Researcher: The target is a putative bacterial pterin-4-alpha-carbinolamine dehydratase: MTSLSKQSCEPCRSDSTPLKEEEISTLLSQIPDWERVVTDGTPRLRRSFSFEGYPPCLDFANRVGAIAEEEDHHPQLIIEWGKVTVLWWTHTINGLHRNDFILAARCDEIYQQNR

The starting design is a 94-residue minibinder: GVLVEFEEGGFEAIITLDRFEDEDEIYYILGVYEVEENGEEVEYYSAISEEELDELREVVERVKSAESLEEFKERLLILAKLFGLNALARRLER

Structure prediction before any mutation:
Amino acid sequence: MTSLSKQSCEPCRSDSTPLKEEEISTLLSQIPDWERVVTDGTPRLRRSFSFEGYPPCLDFANRVGAIAEEEDHHPQLIIEWGKVTVLWWTHTINGLHRNDFILAARCDEIYQQNR
Amino acid sequence: GVLVEFEEGGFEAIITLDRFEDEDEIYYILGVYEVEENGEEVEYYSAISEEELDELREVVERVKSAESLEEFKERLLILAKLFGLNALARRLER
């Protein structure tokens, strides 16, 4: 089975169906550094990444932004000194799509390469 | 299914272990659902191999037997570290 980070994102249409709970638990188990959080009724994938100082945070955020632009699907980024928090969800379905998990896994890959 | 339910004050936690079968593959998912003191609902999941099941059940029994919130969180942290609930472990270490 191909790892999540290497899978291709699919176009997300406004009529795409949110994932079922079984699918979410299975996908999340593959990215155990991420958590599913519900804020104002909307589920989101969240992970905070630690760095030494602020410049590497900006570099990481730019690299995440590049894959977001490539896939035309964008996260929320919260950049603080020593920490970048990334949140993925799909606004058009107000929930989680398989792409959110794929892109979360790619963030993990970027982080491992930048350590 | 549900293995542990814990509630004290504003903190809640539910530990689950579910078995899934996809074609010829059987796999297990360890789940932890929490309601944090600020009301935030958070979920964590990790894949569990059949070889880990016996140890997992032993550790879960230790978590289940906790007599205080502090003891529960200490034992939950041990479970998280042993079975790859990495995000949960980081949260509990804060």

Where do they meet?

Modeller: The binder's fourth strand pairs with the target's strand at Arg36 and Val38. On the flanks, the binder's sheet covers the target's helix from Glu22 to Ser29, and its third helix meets the target's Pro32–Trp34 loop. All structures and outcomes here are computed predictions, not laboratory measurements.

Researcher: What does the binder substitution pair Glu40→Asp/Asn86→Glu do?

Modeller: Glu40 forms a salt bridge with target Arg46, and Asn86 meets target Pro32 and Asp33. Computed binding goes down. Asp40 loses the bridge, though binder Glu36 gains one, and Glu86 puts like charge beside target Asp33. Either change could be responsible.

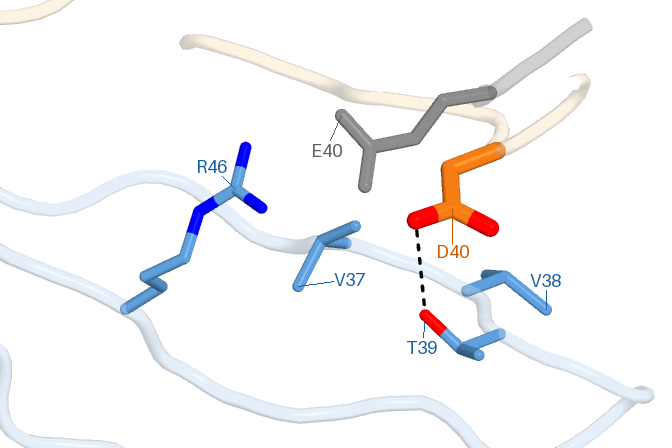
Glu40→Asp, old side chain gray and new orange, with target Val37, Thr39 and Arg46 in blue. These views use one predicted model apiece and draw its polar contacts as dashes; a bond that most other predictions lack is treated as absent in the text.

Researcher: And Tyr27→Ser/Leu85→Trp?

Modeller: Tyr27 hydrogen-bonds to target Thr26, while Leu85 grazes target Pro32. This candidate is predicted to be very harmful. No reliable complex emerges, so contacts cannot explain why.

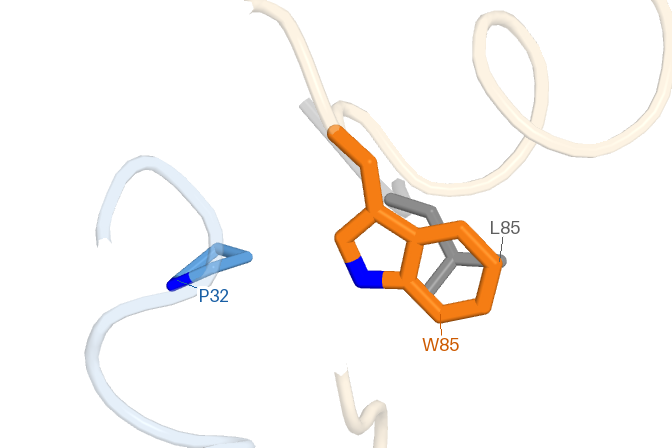
Leu85→Trp beside target Pro32.

Researcher: What about Phe20→Leu/Arg91→Leu?

Modeller: Phe20 rests against target Glu22, and Arg91 pairs with target Glu35. The change is expected to hurt. Leu20 keeps its contact but Leu91 holds none, so the lost salt bridge may contribute.

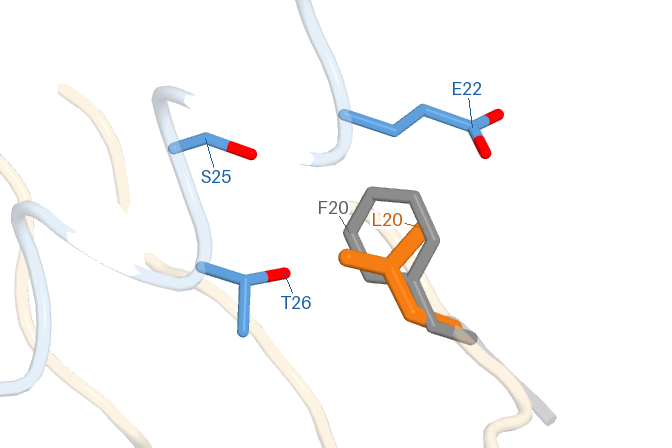
Phe20→Leu near target Glu22, Ser25 and Thr26.

Researcher: Ile29→Met/Glu41→Asp?

Modeller: Ile29 touches target Ser29, and Glu41 shares a backbone hydrogen bond with target Val38. Computed binding goes down sharply. Both contacts survive and Met29 also reaches target Ser25, leaving the drop unexplained.

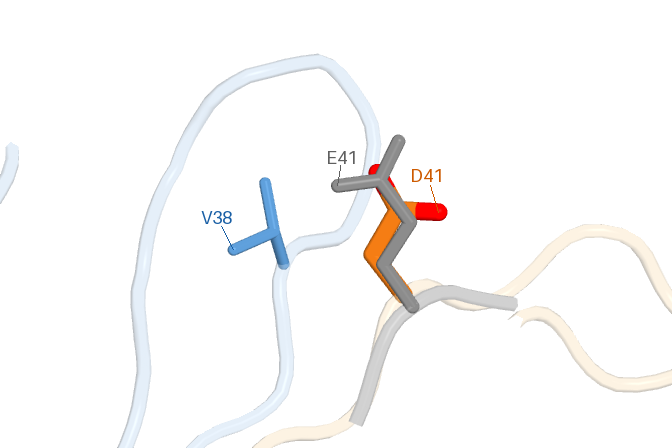
Glu41→Asp beside target Val38.

Researcher: How does Glu43→Asn/Tyr45→Thr fare?

Modeller: Glu43 makes a salt bridge with target Arg36 but lies near target Glu21. Tyr45 covers target Ser25, Leu28 and Ser29. The pair is computed to be favorable and joins the parent sequence. Asn43 hydrogen-bonds to target Arg36, and Thr45 to the backbone of target Ser25 and Ser29. Less charge repulsion, better anchoring to the helix, or both may explain it.

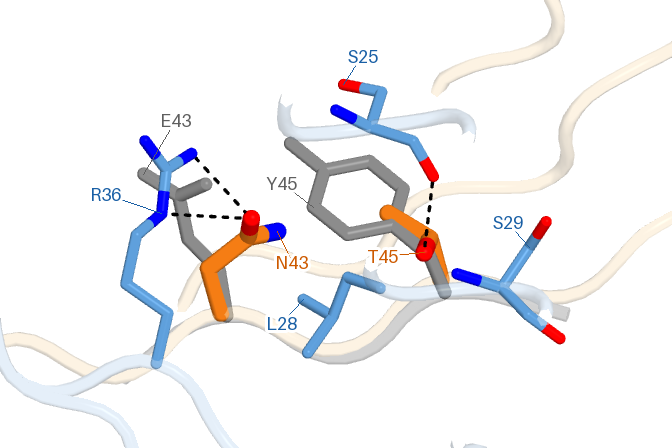
Glu43→Asn/Tyr45→Thr with target Ser25, Leu28, Ser29 and Arg36.

Researcher: From that parent, Ala47→Val/Ala87→Phe?

Modeller: Ala47 brushes target Ser29. Ala87 bonds to the backbone of target Pro32 and nestles against target Asp33 and Trp34. The result is computed to be strongly unfavorable. The binder has no dependable placement, perhaps because a ring cannot fit against that loop.

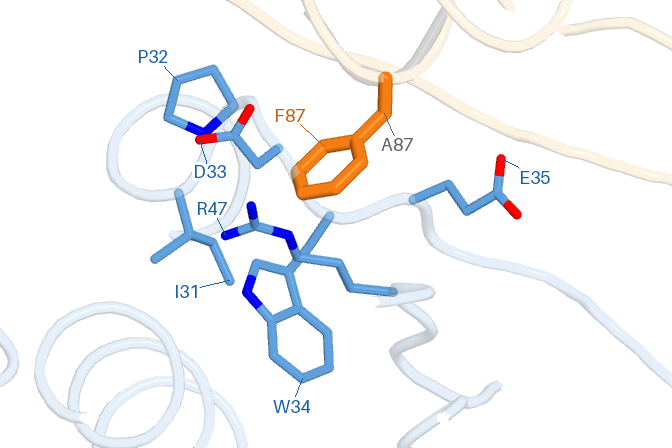
Ala87→Phe overlaid on the parent's pose, with target Pro32, Asp33 and Trp34.

Researcher: Arg90→Asp alone?

Modeller: Arg90 forms a salt bridge with target Asp33 and hydrogen-bonds to its backbone, near target Arg47. This is expected to hurt badly. Asp90 makes no lasting contact, and binder Asn43 loses a hydrogen bond to target Arg36. The target's Asp33 probably repels the new acid.

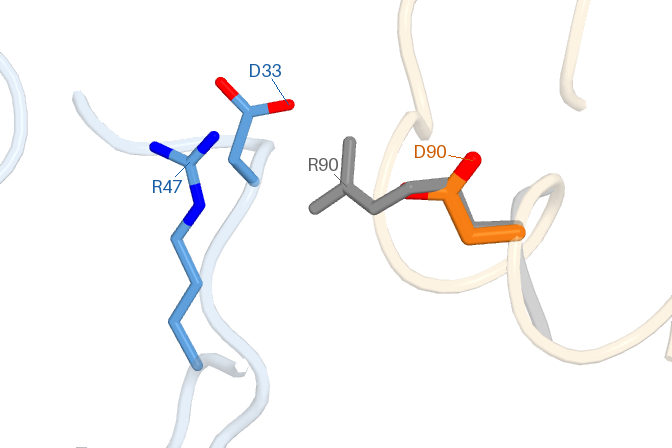
Arg90→Asp with target Asp33 and Arg47.

Researcher: What happens with Phe20→Lys/Asn43→Tyr?

Modeller: Phe20 contacts target Glu22, and Asn43 bonds to target Arg36. The combination is predicted to be harmful. Binder Lys20 disengages, while Tyr43 lies against target Arg36 and Val38. The binder shifts, and its Tyr44 loses target Glu35. The bulky tyrosine may force that rearrangement, though its effect is not isolated.

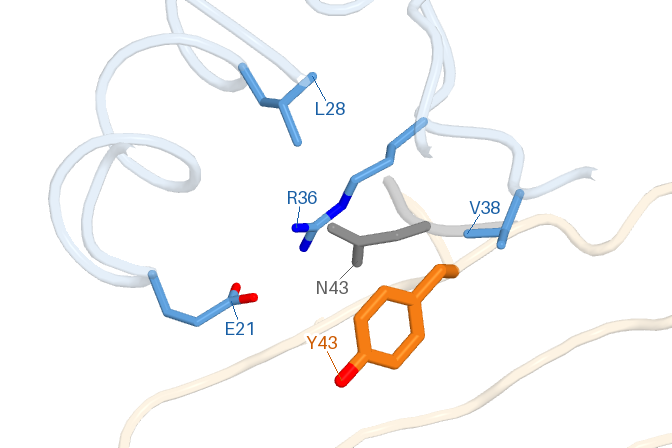
Asn43→Tyr among target Glu21, Leu28, Arg36 and Val38.

Researcher: Tyr33→Phe/Glu41→Asp?

Modeller: Tyr33 lightly touches target Ser25 and Arg36, and Glu41 sits against target Val38. Computed binding goes down steeply. Phe33 has no stable contact, while Asp41 retains its partner. Both candidates carrying Asp41 fare poorly, which casts suspicion on it without proving it responsible.

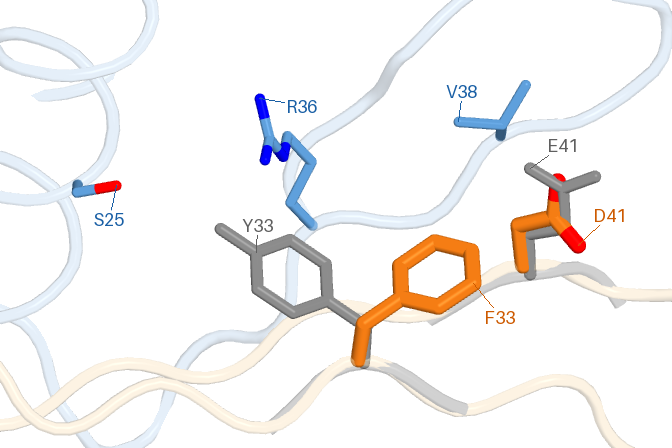
Tyr33→Phe/Glu41→Asp with target Ser25, Arg36 and Val38.

Researcher: And Asn43→Ser?

Modeller: Asn43 engages target Arg36 through both backbone and side chain. Serine is predicted to be helpful and enters the parent sequence. Only the backbone bond remains, but binder Tyr33 gains a hydrogen bond to target Ser25. A smaller side chain may let the sheet settle against the helix.

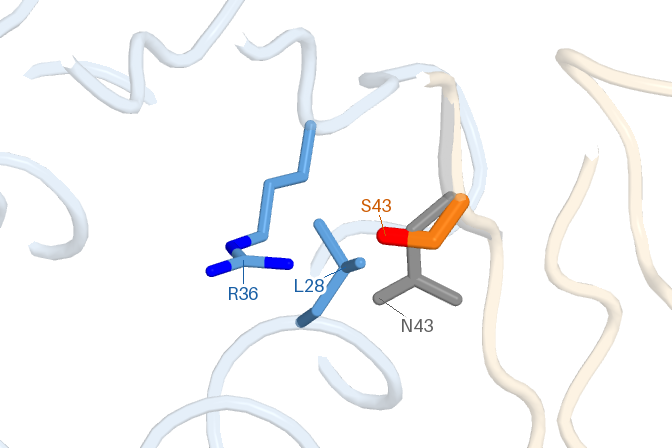
Asn43→Ser near target Leu28 and Arg36.

Researcher: What of Ser43→Asp/Arg91→Tyr?

Modeller: Ser43 holds that backbone bond, and Arg91 now scarcely reaches target Glu35. The pair is computed to be highly unfavorable, with no trustworthy bound arrangement. Returning an acid near target Glu21 could contribute, as could the new ring.

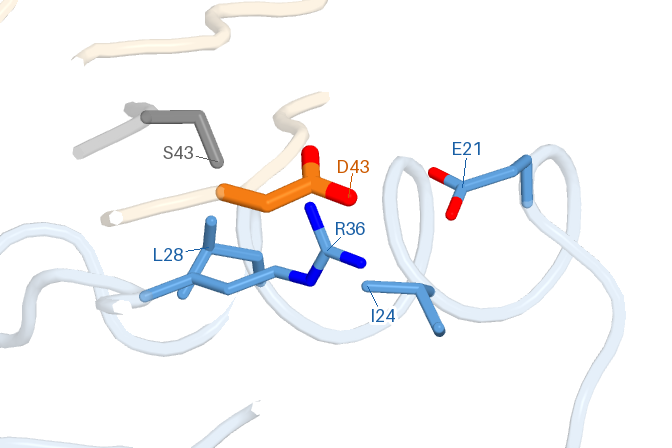
Ser43→Asp overlaid on the parent's pose, with target Glu21, Leu28 and Arg36.

Researcher: Asn86→Phe/Ala87→Leu?

Modeller: Both original residues make backbone hydrogen bonds to target Pro32 and lie against its loop. Replacing them is expected to hurt greatly. The binder's position becomes uncertain. Crowding is plausible, as with Phe87, but neither enlargement at 87 comes alone.

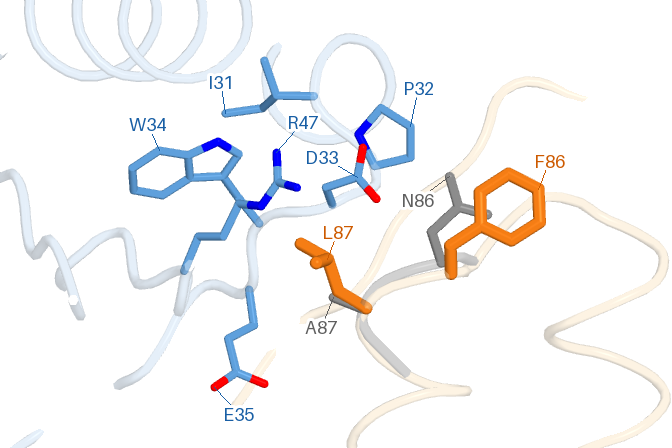
Asn86→Phe/Ala87→Leu overlaid on the parent's pose, with target Pro32, Asp33 and Trp34.

Researcher: How about Ile29→Asn/Thr45→His?

Modeller: Ile29 now touches target Ser25, and Thr45 bonds to the target helix's backbone. Computed binding goes down. Asn29 gains a hydrogen bond to the backbone of target Ser25, but His45 only packs, and binder Tyr33 loses its bond. Threonine's short hydroxyl side chain may suit this helix better.

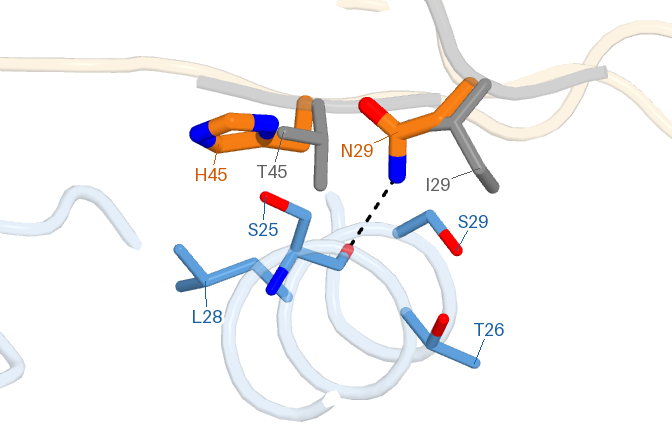
Ile29→Asn/Thr45→His with target Ser25, Leu28 and Ser29.

Researcher: Glu41→Met?

Modeller: Glu41 both pairs with the backbone of target Val38 and leans on that residue. Methionine is predicted to be very harmful. The backbone bond stays, but the packing goes, as does binder Tyr33's hydrogen bond, while binder Glu40 gains contacts. These modest changes do not fully explain so large a drop.

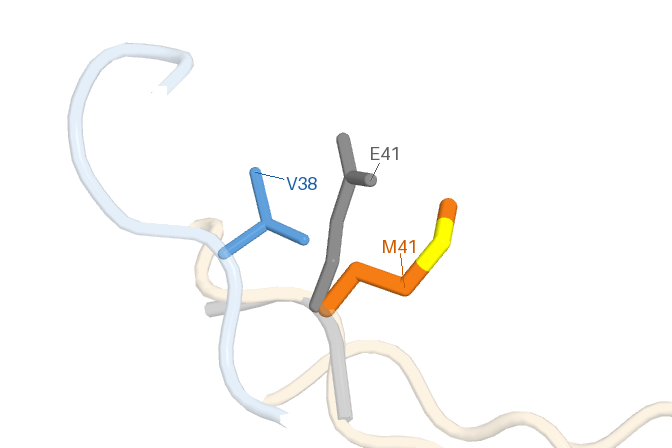
Glu41→Met beside target Val38.

Researcher: What does Gly84→Thr/Arg90→Leu do?

Modeller: Gly84 skims target Pro32, and Arg90 bridges to target Asp33. This candidate is predicted to be harmless but no better, so the parent sequence stays. Thr84 rests on target Pro32, while Leu90 lacks a steady partner. Either the bridge is dispensable when no acid replaces it, or the threonine compensates.

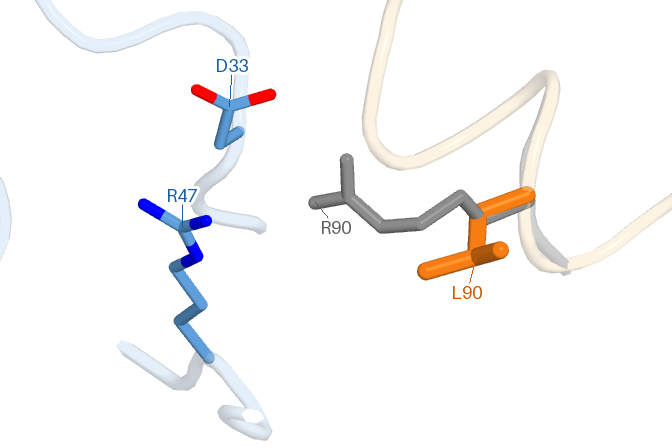
Arg90→Leu with target Asp33 and Arg47.

Researcher: Phe20→Asn/Tyr44→His?

Modeller: Phe20 lies on target Glu22, and Tyr44 hydrogen-bonds to target Glu35. Computed binding is about unchanged, and neither substitution is kept. Asn20 bonds to target Thr26 and His44 preserves tyrosine's contacts, suggesting that other hydrogen-bonding groups can serve here.

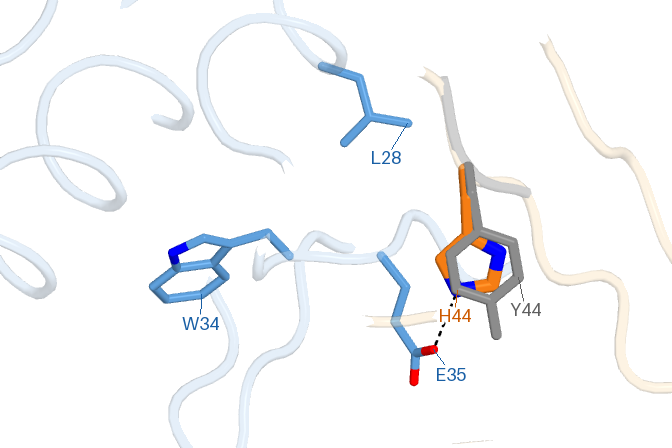
Tyr44→His near target Leu28, Trp34 and Glu35.

Researcher: And Glu40→Tyr?

Modeller: Glu40 makes the salt bridge with target Arg46. Tyrosine is computed to be strongly unfavorable. It lies against target Thr39 instead. Asp40 also loses this bridge, so both charge and reach probably matter.

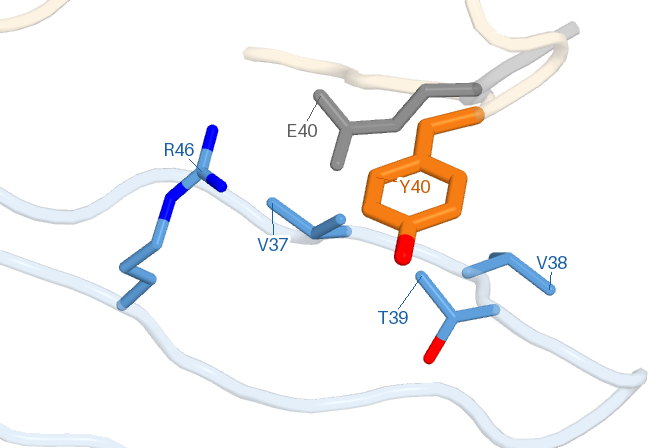
Glu40→Tyr with target Val37, Thr39 and Arg46.

Researcher: Which design comes out best?

Modeller: The one carrying Glu43→Ser/Tyr45→Thr, with a confidently modelled interface and predicted binding far better than at the start: GVLVEFEEGGFEAIITLDRFEDEDEIYYILGVYEVEENGEEVSYTSAISEEELDELREVVERVKSAESLEEFKERLLILAKLFGLNALARRLER

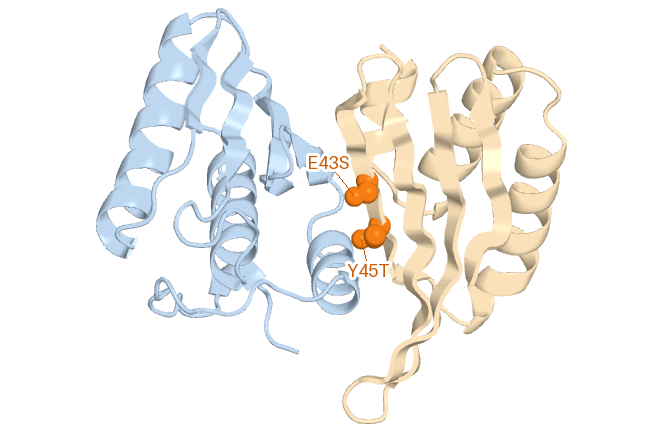
The final complex, target pale blue and binder pale orange, with Glu43→Ser/Tyr45→Thr as orange spheres.

Researcher: What does this target want from a binder?

Modeller: The predictions favor a strand whose positions 41 and 43 pair with the backbone of target Val38 and Arg36. Along it, they prefer glutamate at 40 to reach target Arg46, glutamate at 41 for less obvious reasons, and a small neutral residue at 43. Binder Val42, never varied, packs alongside, and a hydrogen-bond donor at 44 meets target Glu35.

Facing the target helix, they favor hydroxyls at binder positions 33 and 45. Against the target loop, they favor keeping binder Asn86 and the small Ala87. Both preferences rest on paired substitutions.

They argue against acids at binder positions 43, 86 and 90, bulk at 43, 86 and 87, and replacing either strand glutamate. The warnings at 40, 41 and 90 are firmest, because single substitutions support them.